The starting design is a helical minibinder of 77 residues, set against a MobA-like NTP transferase domain-containing protein from Neisseriaceae.

Target sequence: MNTPLLILCGGQSSRMGSPKPLLMFRGQTLIARQVHNALPCRPVWLAADHFRYPDTDGAAYLPDCLPGKQGALSAILPALLEAKRQGCAGLYVVSCDTLLLPEQLIALLDTAAEHPEFAQGITLLQDGGQLLPLLAHWSVSIAGSLHAAVESGNRRVQQFVRQQVHQTVPLPPEWAALCNFNTPEEFERAVQAASDHAEKQPAL

Starting binder sequence: MSEAIEKFLELLEEVEKNPEKYEEYEDELKEAFEKAAVEAFKKAGIDDEDIRIYLFIYSPSPYKYLFDFKDFFRKFR

Co-folded model of the target and the binder:
């Protein structure tokens, strides 16, 4: 089985006014864009808490991990363990708050695949020194550490990553504007940046 | 063949037919799941550390995800 992709659909953003996975871009929801992009290449798993989204046929929804529903670490743990059970060495993790497509992000992460940190820990994108742990490859070798963190109630993704073997891959500056939006204004800016990118590279 | 797996599948089927009685079966279903999972995962070659993580994740308390294990457990009954 090819290395699976986990799309993180959870996380309420009260500032956005609507669920991020349902935001529309170029005639599709963000989650549908991501699912359709990745399904031809790999298994696609969705961490969506209690929610189910239209146009995700072919992707598998993973179960909620714990009472109290505890952020990204608790969503990643079931997926990482399932990847391990299926004989995969790792798991790609992508958050839903990007206009970039999962296979673009995976290709960038794979530029670091020959380094030992890829197999031993977490390989993640960074933007100007800021770690982006939800745009990453997570090795199954850290499943025990992740379990211990989740069981102890740790919800601090950045802190957890810094405690593991890890490496970073720079996010191209022109892609940074397409990611990590939390307000309608930030989403509009991301959409505009994507339009400017397509205008200069019409093959997009 | 596997008494633990058969018991879990029987209880799960009963709860699915009578979901309003879930609270009455919750403890029994959790215990049956734990025994069935230990047997099925051992037969699948999964080590003890990972089995404990599976039990941690997939407690039978009100989680729809037990539904996803139904076919897995049937393979090892």
């Amino acid at each position: 089985m090819n290395t699976p992709l986990l799309i993180l659909c959870g996380g309420q953003s009260s500032r956005m006014g609507s669920p991020k996975p349902l935001l529309m871009f170029r005639g599709q929801t963000l989650i549908a864009r991501q699912v359709h992009n990745a399904l031809p290449c790999r298994p696609v798993w969705l961490a969506a808490d209690h929610f189910r989204y239209p146009d995700t046929d072919g992707a598998a929804y993973l179960p909620d991990c714990l009472p109290g529903k505890q952020g990204a670490l608790s969503a990643i743990l079931p997926a990482l363990l399932e990847a391990k059970r299926q004989g995969c060495a790792g798991l790609y993790v992508v958050s839903c708050d990007t206009l970039l497509l999962p296979e673009q992000l995976i290709a960038l992460l794979d530029t670091a695949a020959e380094h030992p940190e890829f197999a031993q820990g977490i390989t993640l994108l960074q933007d100007g020194g800021q770690l982006l742990p939800l745009l990453a490859h997570w090795s199954v070798s850290i499943a025990g550490s992740l379990h211990a963190a989740v069981e102890s109630g740790n919800r601090r993704v950045q802190q957890f990553v810094r405690q593991q073997v890890h490496q970073t891959v720079p996010l191209p500056p022109e892609w940074a504007a397409l990611c990590n939006f939390n307000t309608p204004e930030e989403f509009e800016r991301a959409v505009q940046a994507a339009s400017d990118h397509a205008e200069k590279q019409p093959a997009l | 063949m596997s008494e633990a797996i058969e018991k879990f599948l029987e209880l799960l089927e009963e709860v699915e037919k009578n979901p309003e009685k879930y609270e009455e079966y919750e403890d029994e279903l959790k215990e049956a799941f734990e025994k069935a999972a230990v047997e099925a995962f051992k037969k699948a070659g999964i080590d003890d550390e990972d089995i404990r993580i599976y039990l941690f994740i997939y407690s039978p308390s009100p989680y729809k995800y037990l539904f996803d294990f139904k076919d897995f457990f049937r393979k090892f009954r």

Every structure and binding effect described here is a prediction, and nothing has been measured.

The binder rests mainly on its third helix. Its I53, F56 and I57 cover a largely nonpolar stretch of the target that includes C65, L77, P78, L81, H147 and V150. Alongside, binder Y54 lies against target L81 and R85, and binder D50 forms a salt bridge with target K84. From helix 4, Y65 reaches target P63.

Each variant mutates the binder and is compared with the reference, the best design so far, beginning with this one.

## Variant 1: D50->P

D50->P ranks lower than the reference. The aspartate, in helix 3, touches target L81 and pairs with target K84; with proline, the binder cannot be placed reliably. Proline removes both the charge and a backbone hydrogen-bond donor, so lost polar contact or a disturbed helix could be responsible.

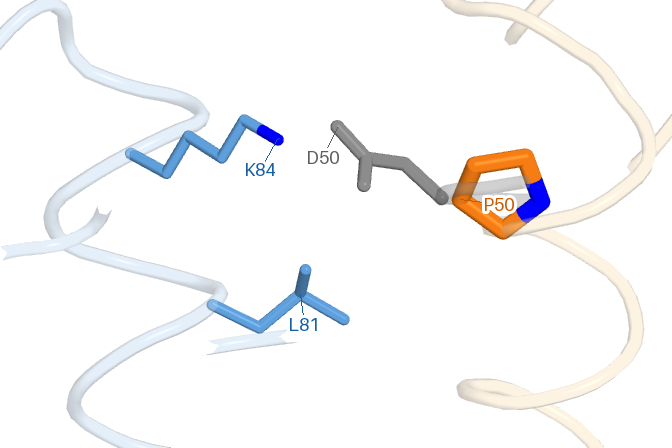
D50->P laid onto the reference pose, with the old side chain in gray, the new one in orange, and target L81 and K84 in blue. The close-ups each come from a single predicted structure, whose polar contacts are dashed; the text follows the consensus of the predictions, so the two can differ.

## Variant 2: I53->Q

I53->Q underperforms in silico. The isoleucine projects from helix 3 onto target L77, L81 and H147, while the glutamine variant has no dependable pose. A polar amide is probably a poor match for two leucines, whose side chains cannot replace the hydrogen bonds it makes with water.

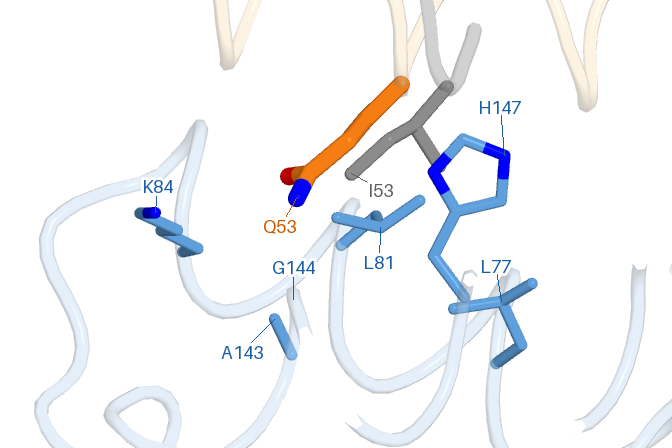
I53->Q among target residues including L77, L81 and H147.

## Variant 3: F56->W + K70->R + F72->E

With F56->W + K70->R + F72->E, the modelled interface deteriorates. In the reference, F56 sits among target L66, L77, H147, V150 and E151, whereas binder K70 and F72, in helix 4, make no lasting contact. The variant's placement is uncertain. The larger ring might fit poorly here, or exchanging phenylalanine for a charge might unsettle the binder itself; these effects cannot be separated.

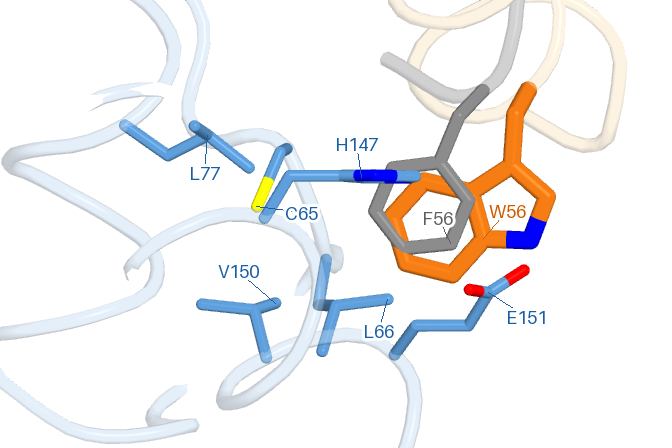
F56->W beside target C65, L66, L77, H147, V150 and E151.

## Variant 4: I53->A + Y54->F + F56->R

I53->A + Y54->F + F56->R comes out behind in the prediction. All three positions face the target from helix 3, together covering its L77, L81, R85 and H147, and no convincing pose survives their replacement. Alanine shrinks one side chain, phenylalanine drops a hydroxyl, and arginine brings charge to a mostly nonpolar site. Lost hydrophobic packing is a plausible cause.

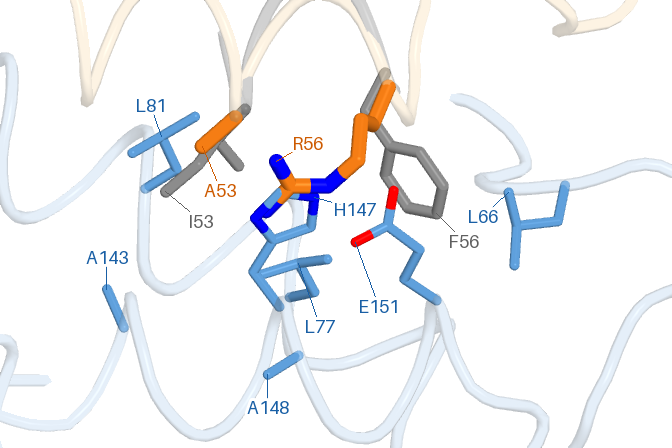
I53->A and F56->R laid onto the reference pose, near target L66, L77, L81 and H147.

## Variant 5: Y58->Q + Y65->W

The design ranks lower with Y58->Q + Y65->W. Y58, in helix 3, only grazes target P63 and P78, while Y65 rests on that same P63 from helix 4. The variant gives no trustworthy geometry, but removing one ring and enlarging the other may spoil the fit around this proline.

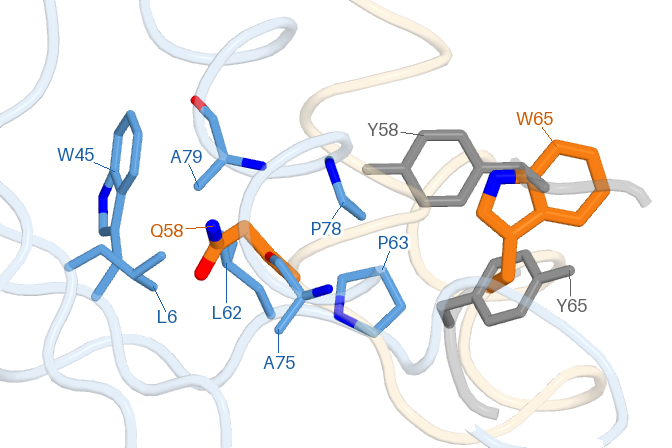
Y58->Q and Y65->W laid onto the reference pose, near target W45, L62, P63 and P78.

## Variant 6: Y54->Q + Y65->G + R74->K

Y54->Q + Y65->G + R74->K underperforms the reference in silico. It removes the ring that covers target L81 and R85 and the ring on target P63; binder R74 has no regular partner on the target. No clear pose emerges. The lost aromatic surface may matter, as may the flexibility that glycine brings to helix 4.

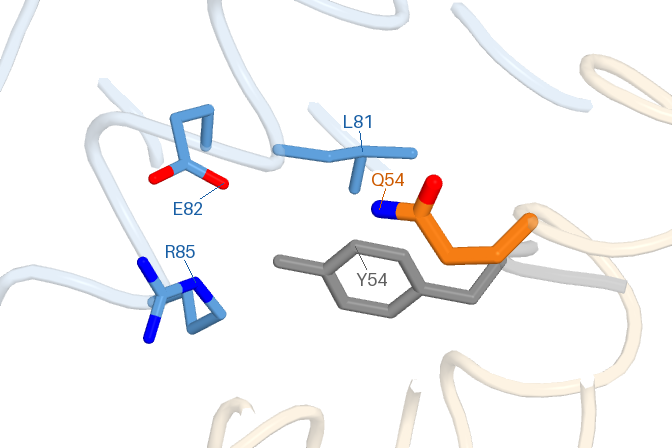
Y54->Q next to target L81, E82 and R85.

## Variant 7: D50->G + F56->Y

The modelled interface deteriorates with D50->G + F56->Y. Glycine gives up the salt bridge to target K84 and may loosen helix 3, while tyrosine adds a hydroxyl to the ring lying against target L77 and V150. Either could be costly, but the variant is placed too uncertainly to tell. The starting design is still the reference.

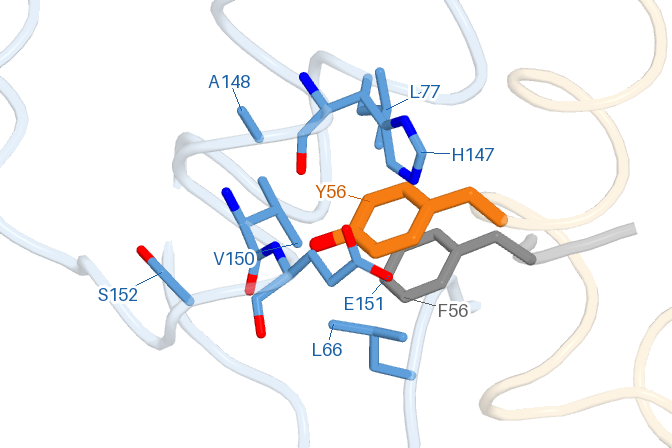
F56->Y laid onto the reference pose, near target L66, L77, H147, V150 and E151.

## Variant 8: A4->E + D50->S

A4->E + D50->S comes out ahead in the prediction and becomes the reference. Position 4, in helix 1, has no stable target contact before or after. At position 50, serine trades the aspartate's packing and salt bridge for a hydrogen bond to target K84, and binder D47 takes up a salt bridge with that lysine. Binder Y58 also gains contact with target C65.

The small polar side chain seems to let two binder residues share the lysine, although a contribution from A4->E cannot be excluded.

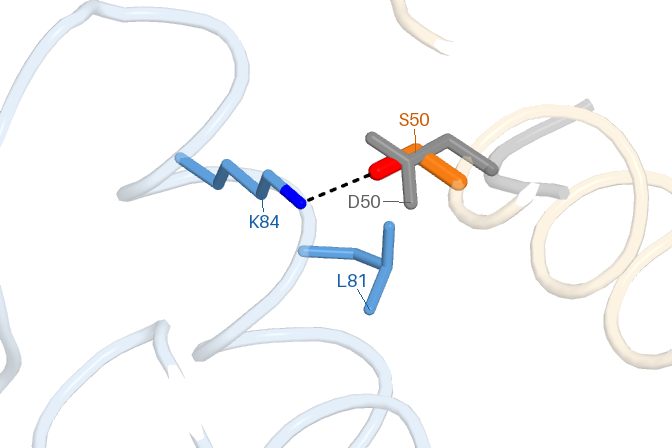
D50->S beside target L81 and K84.

## Variant 9: I46->L + F56->W + D68->Y

I46->L + F56->W + D68->Y outperforms the reference in silico, and all three mutations are kept. In the loop before helix 3, I46 only brushes target R85, but leucine lies against both K84 and R85, whose long side chains offer nonpolar surface. In helix 4, D68 skims target P63; tyrosine covers target L62 and P63 and hydrogen-bonds to E82.

W56 retains target L66, H147, V150 and E151 but loses K69 and L77. Elsewhere, binder F41 meets target R85, and binder Y54 gains hydrogen bonds to target E82. The broader interface plausibly explains the gain. Since F56->W also appears in variant 3, its own value remains unresolved.

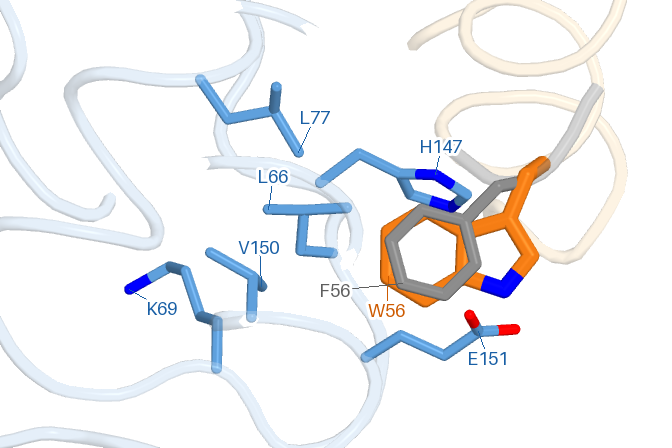
F56->W with target L66, K69, L77, H147, V150 and E151.

## Variant 10: A44->L + Y68->F

A44->L + Y68->F ranks far lower. Phenylalanine lacks the hydroxyl that links Y68 to target E82, and leucine adds bulk in helix 2, where alanine makes no persistent target contact. The binder no longer has a credible pose, so contacts cannot show why the drop is so large.

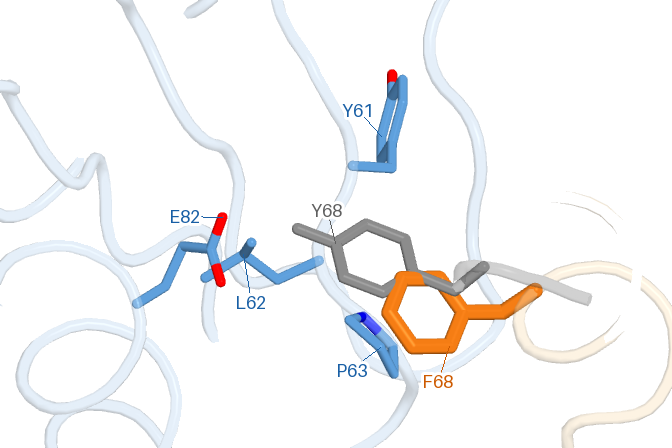
Y68->F near target Y61, L62, P63 and E82.

## Variant 11: D27->E + P60->N + S61->A

With D27->E + P60->N + S61->A, the modelled interface improves, giving a new reference. Position 27, in helix 2, makes no lasting contact in either form. At the end of helix 3, N60 loses the proline's faint touch on target P67. In the following loop, S61 contacts target C65 and hydrogen-bonds to its backbone, whereas alanine rests on target P63.

Other binder residues shift too. Y65 gains a hydrogen bond to the backbone of target D49, and W56 exchanges target L66 for C65. Y54 settles against target E82 while losing its bonds to the backbone of L81 and E82. These mixed changes offer no clear explanation, though the altered turn may seat helix 4 better.

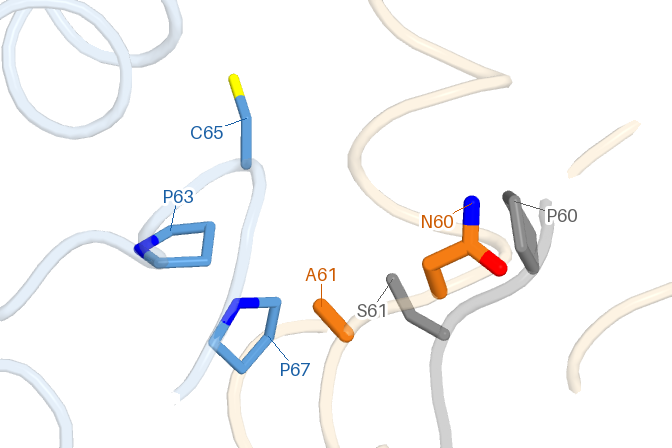
P60->N and S61->A alongside target P63, C65 and P67.

## Variant 12: A44->E

A44->E ranks higher and is carried forward. Where alanine has no consistent partner, glutamate reaches from helix 2 to form a salt bridge with target R85, and binder F72 loses its contact with that arginine. This lone mutation can take the credit, most likely because it supplies a complementary charge on a long enough side chain.

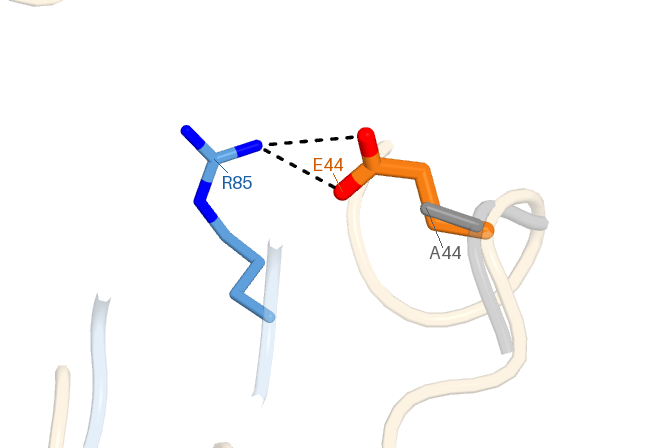
A44->E next to target R85.

## Variant 13: S50->D + Y65->A + R74->K

S50->D + Y65->A + R74->K falls behind the reference in the prediction. By now, Y65 lies across target Y61, L62 and P63 and hydrogen-bonds to target R52 and the D49 backbone; alanine keeps only P63. D50 regains its salt bridge to target K84, but binder D47 and L46 lose hold of that lysine, and binder Y54 loses packing against target E82. Position 74 still makes no stable contact.

Added packing by binder W56 and Y58 does not compensate. Both the missing tyrosine and the rearrangement around the lysine are plausible costs.

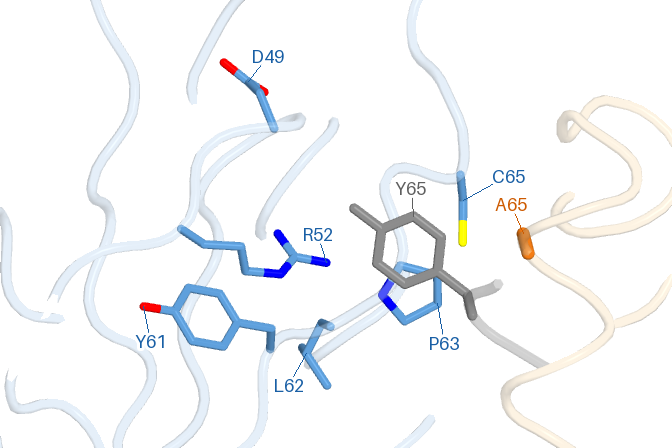
Y65->A with target D49, R52, Y61, L62, P63 and C65.

## Variant 14: E44->Y + Y54->R + K64->R

The modelled interface deteriorates sharply with E44->Y + Y54->R + K64->R. Position 44 loses the charge that pairs with target R85. Y54, which covers target L81, E82 and R85 and hydrogen-bonds to E82, gives way to a positive side chain. Position 64, in helix 4, stays positive at a site near target R52. No reliable pose remains, but removing an acid and adding a base near target R85 suggests electrostatic repulsion on top of lost packing.

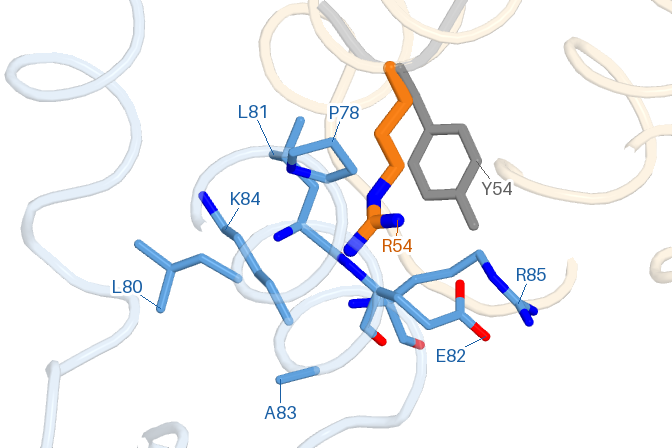
Y54->R laid onto the reference pose, near target L81, E82, K84 and R85.

## Variant 15: E44->A + I53->L + Y68->F

E44->A + I53->L + Y68->F underperforms in silico, so the reference stands. Alanine forfeits the salt bridge to target R85. F68 still lies on target A60, L62 and E82, but cannot make the tyrosine's hydrogen bonds to E82 and Q86. L53 keeps target L81 and H147 and adds L77.

Binder Y54 and F72 gain contacts around target R85, while binder L46, D47 and S50 all lose their interactions with target K84. Packing is largely preserved, so the lost polar contacts are the likelier cause, consistent with variant 12.

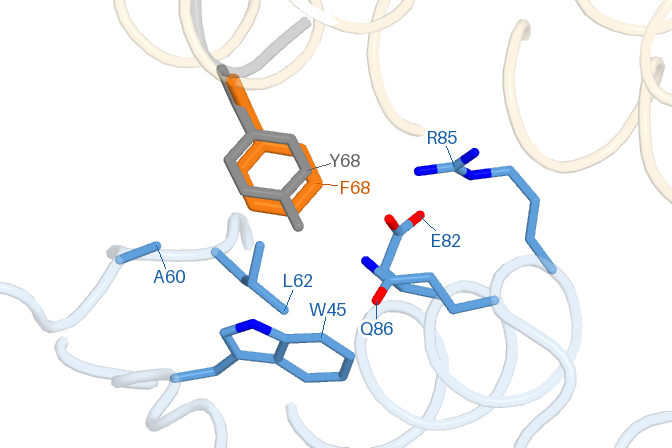
Y68->F among target W45, A60, L62, E82, R85 and Q86.

## The final design and what the target favors

The best design is variant 12, which ranks far higher than the start and has a confidently predicted interface. It carries A4->E + D27->E + A44->E + I46->L + D50->S + F56->W + P60->N + S61->A + D68->Y.

Final binder sequence: MSEEIEKFLELLEEVEKNPEKYEEYEEELKEAFEKAAVEAFKKEGLDDESIRIYLWIYSNAPYKYLFYFKDFFRKFR

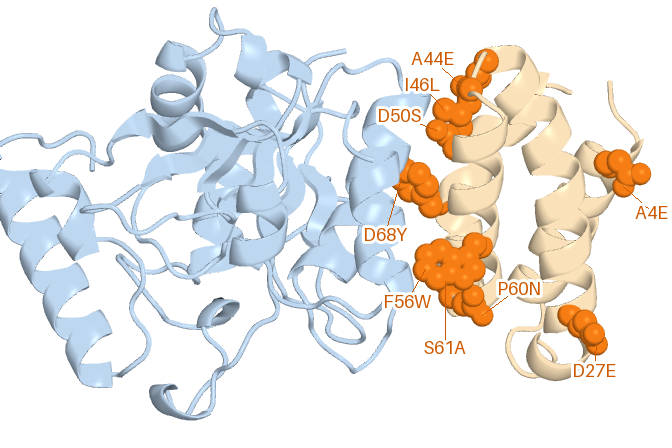
The final complex, with the target in pale blue, the binder in pale orange, and side chains that differ from the start as orange spheres.

The predictions favor a hydrophobic face on binder helix 3, with aliphatic side chains at 53 and 57 and an aromatic ring at 56, covering target C65, L77, P78, L81 and H147. Beside it, they favor tyrosines at binder positions 54, 65 and 68, which combine packing with hydrogen bonds to target D49, R52, E82 and Q86. The target's K84 and R85 are best matched by acids at binder positions 44 and 47, leucine at 46 and serine at 50. Of the retained mutations, only A44->E is tested alone.

The predictions disfavor proline at binder position 50 and glutamine at 53. Less certainly, because the evidence comes from combined mutations, they argue against stripping the rings from 54 and 65, removing the hydroxyl at 68, or placing arginine at 54 or 56.